# A nanobody against an ABM domain-containing protein

The target is an ABM domain-containing protein: MVARLWHGVTLTAVADAYLAFLRERAVADYRATPGNLAVHILRRDEGRLSHFITLTHWQSRQAIEAFAGADITRAKYYPEDAGFLLEYEPTVQHYEIEAYPIADP

The starting nanobody, numbered sequentially along its chain, is: QLQLQESGPGLVKPSETLSLTCTVSGGSISSYGGLWGWIRQPPGKGLEWIGHINFEGISLYEPSLENRVTISVDTSKNQFSLKLSSVTAADTAVYYCARFFLLFKTLHRGQGTLVTVSS

In silico complex, binder last:
Amino acid sequence: MVARLWHGVTLTAVADAYLAFLRERAVADYRATPGNLAVHILRRDEGRLSHFITLTHWQSRQAIEAFAGADITRAKYYPEDAGFLLEYEPTVQHYEIEAYPIADP
Amino acid sequence: QLQLQESGPGLVKPSETLSLTCTVSGGSISSYGGLWGWIRQPPGKGLEWIGHINFEGISLYEPSLENRVTISVDTSKNQFSLKLSSVTAADTAVYYCARFFLLFKTLHRGQGTLVTVSS
Repeated sequence: MVARLWHGVTLTAVADAYLAFLRERAVADYRATPGNLAVHILRRDEGRLSHFITLTHWQSRQAIEAFAGADITRAKYYPEDAGFLLEYEPTVQHYEIEAYPIADP
Repeated sequence: QLQLQESGPGLVKPSETLSLTCTVSGGSISSYGGLWGWIRQPPGKGLEWIGHINFEGISLYEPSLENRVTISVDTSKNQFSLKLSSVTAADTAVYYCARFFLLFKTLHRGQGTLVTVSS
């Protein structure tokens, strides 16, 4: 299993709208991609800036290619990001996942 | 090898507009990553952040200056600019243009240019 982390930053004034956009567009695209196992959006507000992370879980690096293209290290951006993002990460990091779930009784 | 160079008048009269340009070489303003902006150092004081803008025009300014400051980007000339209106002697400082990286909490700045507000 592979994790893909993307980072972004917006003005806090538009952060709720950006989160709504991520739910509508990015989450749908992730979940529609074969081999996607999970999608998490993390948000932290720091004054007038809001930091976002999309943390996505995938069966393999090859599965990510259907979402991100042949060079999976490149970040994927939508046209709508231009109205929200202050800073663009050109590349993203991937991590091998070793999971230790806590089972509920 | 990103290089940033400030240019503009070193002397500005009170109540007028301070106007500076930063020329970027060794890289493109419109490439991914980074914000473009200005900091200043008044005589005998620490560095003060003025504001920054991304290449698409989204800006953020120091709240105490927000009413008087405009930062603009011209991607075709690979330049960005500062306009600070209604200047007083308190605006005398060394002004630096800079590239900020919020995600990495770093900056790269130019050499600085002294602007004196005086009659």

All structures here are computed, so every effect on binding is a prediction and not a measurement.

## The CDR2 and CDR3 contacts

The first mutant, L60T, underperforms the starting design in silico by a wide margin. Leu60, in the binder's CDR2 loop, rests against target Leu11, Arg48 and Leu49. Threonine is shorter and more polar, probably a poor match for this largely hydrocarbon surface, and the mutant has no reliable pose.

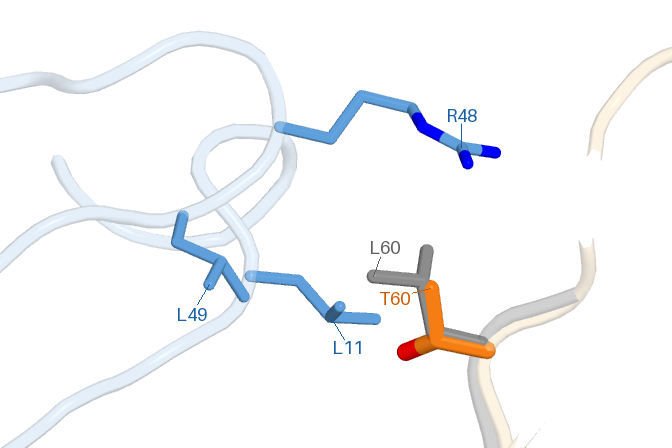
L60T is overlaid on the starting pose, with the old side chain gray, the new one orange, and target Leu11, Arg48 and Leu49 blue. Throughout, dashed lines are the polar contacts of just the one model drawn; a bond that most other predictions lack is treated as absent in the text.

L103K, in CDR3, also comes out far behind in the prediction. Binder Leu103 lies against target His7, Glu87 and Glu89, and its backbone hydrogen-bonds to Glu87. Lysine might seem suited to these acidic neighbours, yet no convincing complex emerges, suggesting that leucine's fit matters more here than complementary charge.

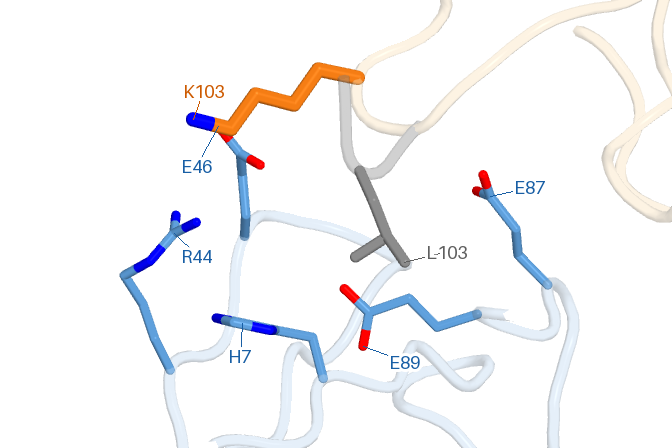
L103K is overlaid on the starting pose near target His7, Glu87 and Glu89.

Back in CDR2, L60A falls far behind the start in the prediction. Alanine stays nonpolar, but its methyl group is unlikely to span target Leu11, Arg48 and Leu49 as leucine does. The binder can no longer be placed with confidence.

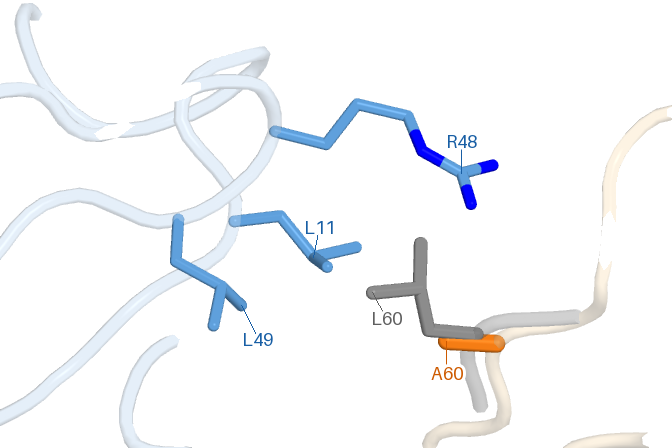
L60A is overlaid on the starting pose beside target Leu11, Arg48 and Leu49.

The nearby change I58N underperforms in silico. Binder Ile58 sits in a hydrophobic patch formed by target Leu11, Gly83, Phe84 and Leu86. Asparagine's amide would presumably shed water there for little return, although the mutant's pose is too uncertain to confirm this.

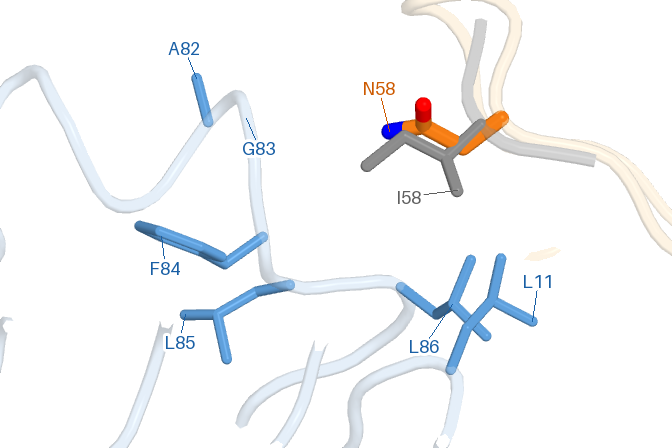
I58N is shown with target Leu11 and the stretch from Ala82 to Leu86.

## CDR1 and target Tyr88

Y32G outperforms the start in silico by a large margin. In CDR1, Tyr32 leans on target Tyr77, Tyr88 and Pro90. Glycine gives up that packing and forms a backbone-to-backbone hydrogen bond with Tyr88, while binder Ile58 loses touch with target Phe84. Removing the side chain plausibly lets the loop bring its main chain closer to the target's. This mutant becomes the current lead.

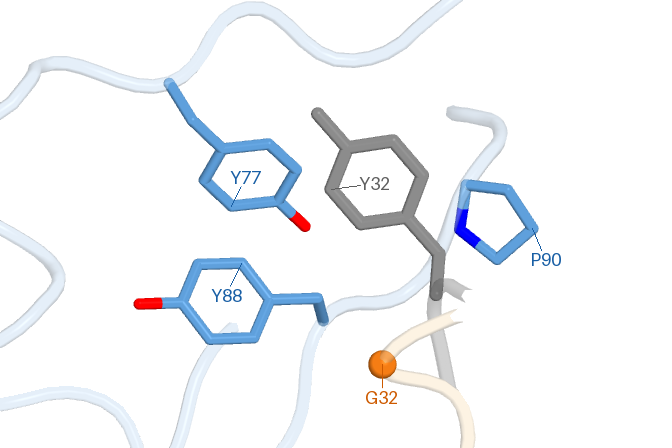
Y32G is shown with target Tyr77, Tyr88 and Pro90.

## The surface around target Val9 and Leu11

Against the current lead, L60Q comes out far behind in the prediction. Binder Leu60 now touches target Leu11 and Arg48. Glutamine has enough length to reach them but ends in a polar amide, and no dependable pose results. Reach alone appears insufficient.

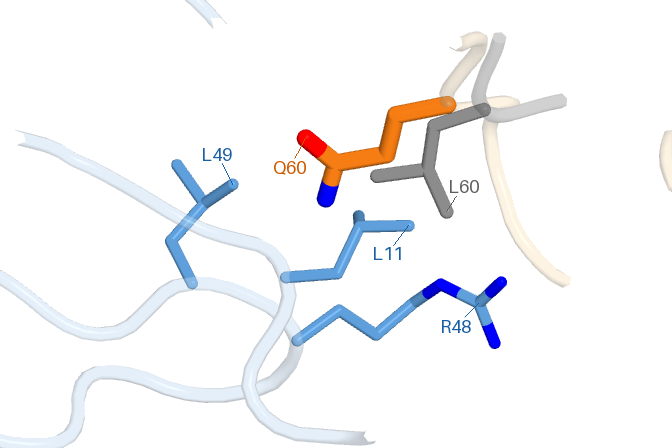
L60Q appears beside target Leu11, Arg48 and Leu49.

The L103Y mutant underperforms heavily in silico. In the current lead, Leu103 fits against target His7, Gly8, Val9 and Glu87, keeping its backbone hydrogen bond to Glu87. With tyrosine the binder's placement is uncertain, perhaps because a rigid ring cannot settle as closely against the target strand.

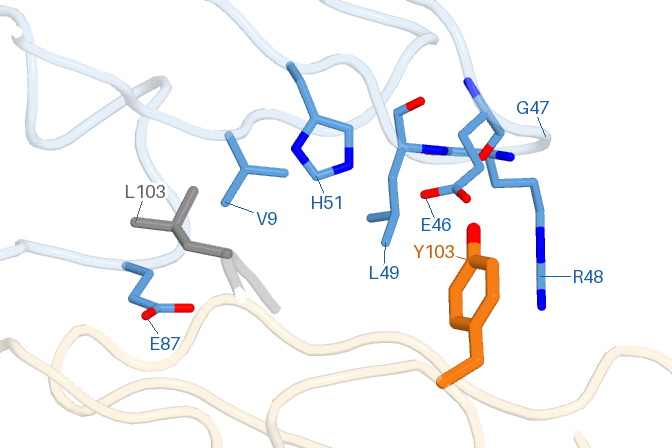
L103Y is overlaid on the earlier pose among target residues including Val9, Leu49, His51 and Glu87.

I58N, now made alongside Gly32, lands far behind in the prediction. The binder trades isoleucine's contact with target Leu11 and Leu86 for a hydrogen bond to the backbone of target Ala82, and its Gly32 loses the bond to target Tyr88. The new polar contact apparently cannot repay these losses.

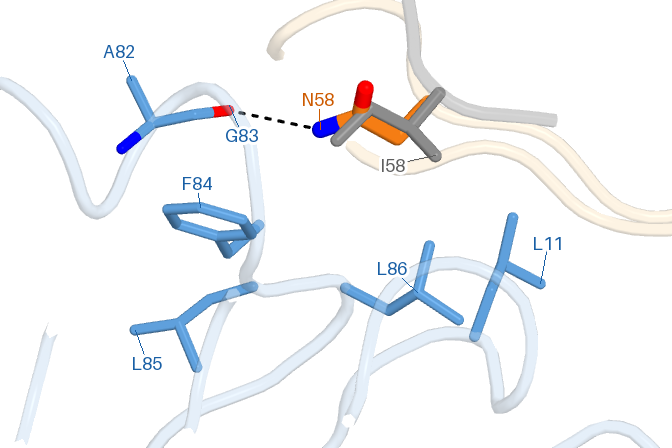
I58N is drawn with target residues including Leu11, Ala82 and Leu86.

In CDR3, L102E strongly underperforms in silico. Binder Leu102 nestles among target Val9, Leu49 and Leu86, with its backbone hydrogen-bonded to target Glu87. Glutamate yields no trustworthy pose. A likely reason is the cost of putting a negative charge among nonpolar groups and next to another acid.

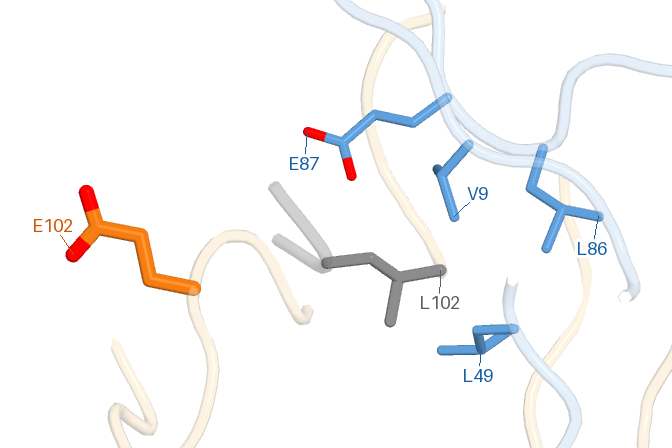
L102E is overlaid on the earlier pose with target Val9, Leu49, Leu86 and Glu87.

L60N comes out behind the current lead in the prediction. Asparagine keeps leucine's contacts with target Leu11 and Arg48, though binder Glu56 stops resting against target Tyr88. Its roughly leucine-like outline may preserve the pose, while its polarity makes the same contacts less favourable.

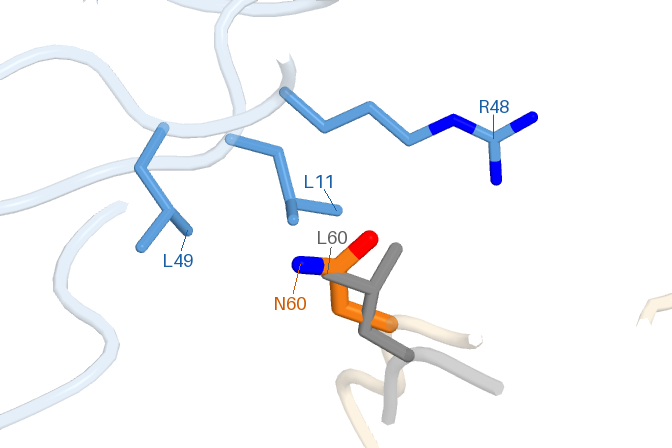
L60N is shown with target Leu11, Arg48 and Leu49.

With L102M, the binder underperforms in silico by a wide margin. Methionine is hydrophobic and might be expected to take over leucine's contacts with target Val9, Leu49 and Leu86, but the mutant cannot be positioned reliably. Its greater flexibility could be a cost; the contacts do not settle the matter.

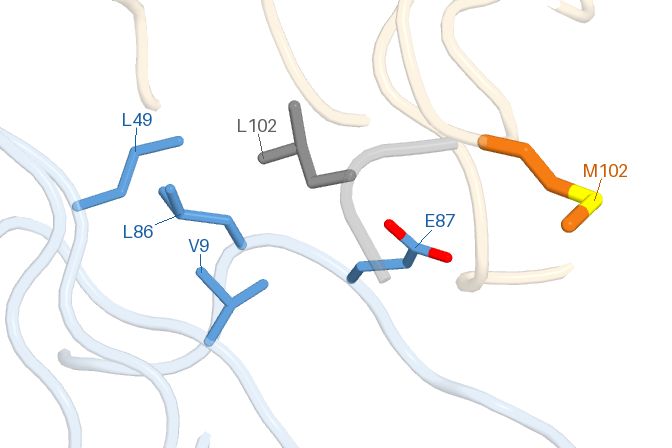
L102M is overlaid on the earlier pose beside target Val9, Leu49, Leu86 and Glu87.

## CDR3 and target Glu87 and Glu89

F101R comes out ahead in the prediction. Binder Phe101 only grazes target Glu87, whereas arginine forms salt bridges with Glu87 and Glu89. A long, positively charged side chain seems to suit this acidic loop better than an aromatic ring. The current lead now carries Y32G and F101R.

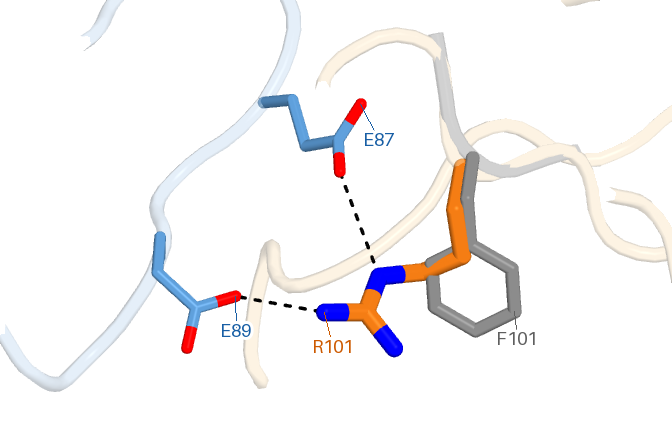
F101R is shown with target Glu87 and Glu89.

## Along the target from Ala82 to Tyr88

I58Q underperforms this new lead in silico. Glutamine still touches target Leu86 but loses Leu11. Binder Asn54 also loses its hydrogen bond to the target Leu85 backbone and its packing against Leu86, while binder Leu35 gains contact with target Glu87. A polar residue here appears to unsettle neighbouring parts of CDR2.

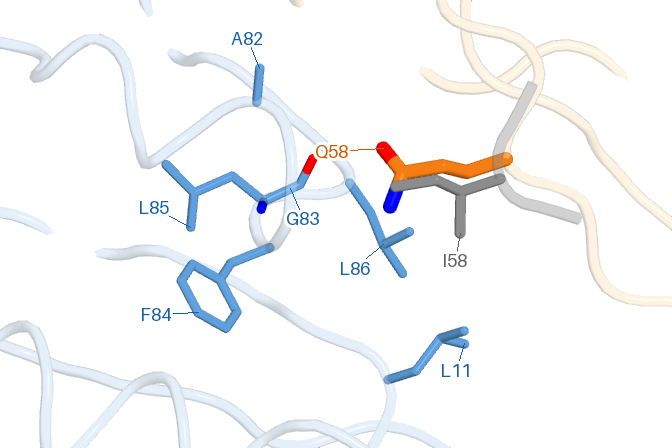
I58Q appears with target Leu11 and the stretch from Ala82 to Leu86.

The CDR1 change G32I puts the binder far behind in the prediction. Isoleucine makes no lasting target contact, and glycine's backbone bond to target Tyr88 is gone. Binder Glu56 loses its hydrogen bond to Tyr88, Arg101 its salt bridge to target Glu89, and Leu102 its contact with target Val9, although Leu103 gains contact with Glu89. As with tyrosine, bulk at position 32 seems to obstruct close backbone approach.

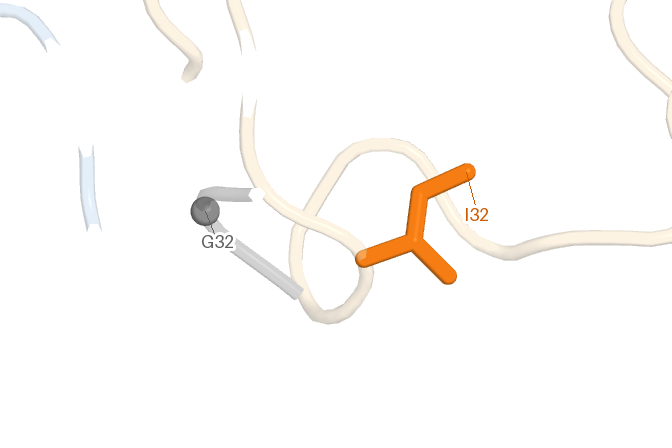
G32I is shown with the earlier binder overlaid on the new pose and no target residue near enough to draw.

Made in the lead containing Arg101, I58N again underperforms in silico. Isoleucine's packing against target Leu11 and Leu86 gives way to glancing contact with Ala82, Leu85 and Leu86. The same direction of effect in each background supports a preference for a hydrophobic side chain.

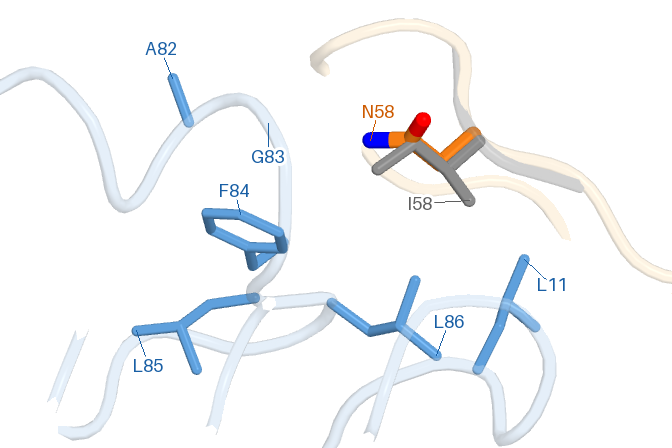
I58N is drawn with target residues including Leu11, Ala82, Leu85 and Leu86.

E56W, in CDR2, comes out far behind in the prediction. Binder Glu56 touches target Ala82 and hydrogen-bonds to Tyr88; tryptophan spreads over target Asp81, Ala82, Leu85 and Tyr88 without that bond. Binder Gly32 also loses its bond to Tyr88, Leu102 parts from target Val9, and Leu103 exchanges target Gly8 for Glu89. Broader local contact seems to come at the expense of fit elsewhere.

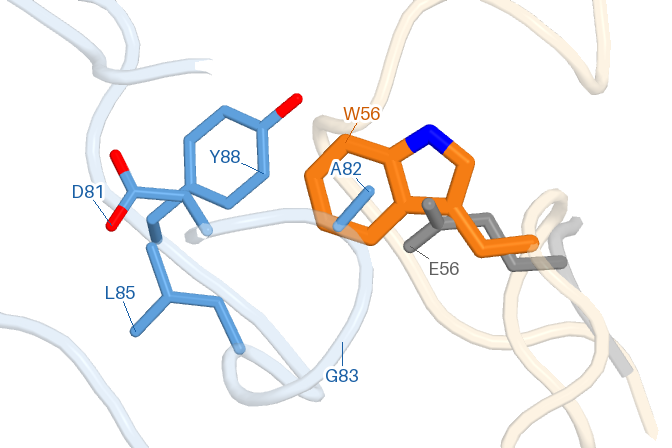
E56W is shown with target Asp81, Ala82, Gly83, Leu85 and Tyr88.

## CDR3 between the acidic loop and the strands

F104R outperforms the current lead in silico. Binder Phe104 lies against target Glu89, and arginine turns that contact into a salt bridge, plausibly a better match for a carboxylate. Binder Arg101 gives up its own bridge to Glu89, and binder Lys105 loses both a salt bridge with target Glu46 and a like-charge approach to target Arg44. F104R is carried forward with Y32G and F101R.

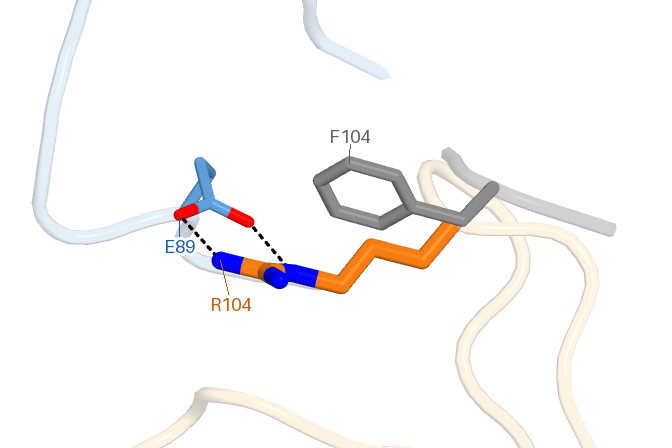
F104R is shown beside target Glu89.

L102Y comes out about level with the current lead in the prediction. Tyrosine keeps the contact with target Leu49 and the backbone bond to Glu87, but loses Val9. Binder Leu35 gains contact with target Glu87, while Asn54 stops packing against target Leu86. The ring apparently supplies enough nonpolar surface to stand in for leucine, but the lead retains Leu102.

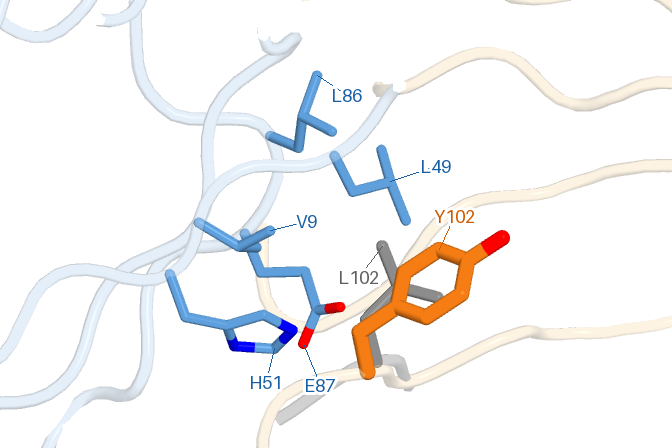
L102Y appears with target Val9, Leu49, His51, Leu86 and Glu87.

## CDR2 and target Tyr88

With both arginines in place, E56W underperforms in silico. Tryptophan touches target Ala82 and Tyr88, as glutamate does here, but lacks the hydrogen bond to Tyr88. Binder Phe55 also loses contact with Tyr88, and binder Lys105 comes near the like charge of target Arg44. The hydrogen bond disappears in both tryptophan mutants, which suggests that it matters.

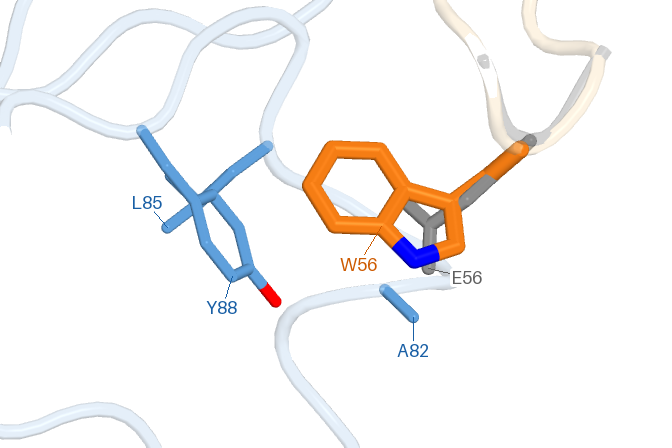
E56W is drawn with target Ala82, Leu85 and Tyr88.

## The whole interface

The best design of the series combines Y32G, F101R and F104R. It comes out far ahead of the start in the prediction, and its interface is modelled with confidence.

Its sequence is: QLQLQESGPGLVKPSETLSLTCTVSGGSISSGGGLWGWIRQPPGKGLEWIGHINFEGISLYEPSLENRVTISVDTSKNQFSLKLSSVTAADTAVYYCARFRLLRKTLHRGQGTLVTVSS

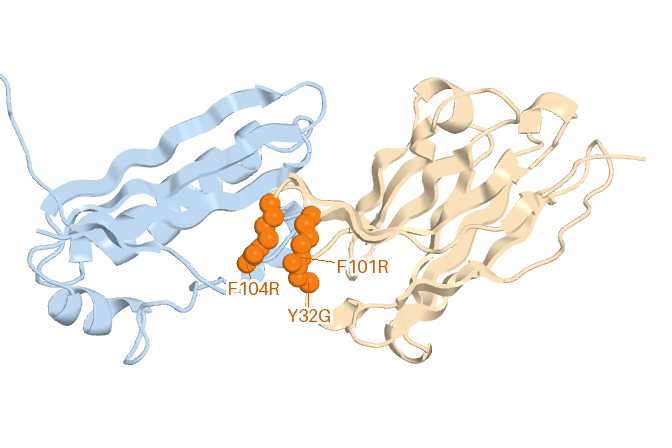
The final complex is shown with the target pale blue, the binder pale orange, and the side chains that differ from the start as orange spheres.

The predictions favour a binder that hydrogen-bonds along the target loop from Leu85 to Tyr88. Binder Asn54 meets the backbone of target Leu85 and Leu86, the backbones of binder Leu102 and Leu103 meet Glu87, and binder Gly32 and Glu56 meet Tyr88. Binder Leu35 and Phe55 add packing along the same loop. Glycine is preferred to tyrosine or isoleucine at position 32, and glutamate to tryptophan at 56, even though a larger residue can touch more of the target.

Beside this loop, the models favour well-fitted hydrophobic side chains: Ile58 against target Leu11 and Leu86, Leu60 against target Leu11 and Arg48, and Leu103 against the target strand from His7 to Val9. Binder position 102, facing target Leu49, accepts leucine or tyrosine. Near target Glu87 and Glu89, arginine is preferred to phenylalanine at binder positions 101 and 104, with Arg104 holding the salt bridge to Glu89 in the final model.

The changes to avoid, on these predictions, are amides at 58, small or polar residues at 60, glutamate or methionine at 102, lysine or tyrosine at 103, and added bulk at 32 or 56. Positive charge is favoured where it can reach the acidic loop while leaving the hydrophobic contacts and backbone hydrogen bonds in place.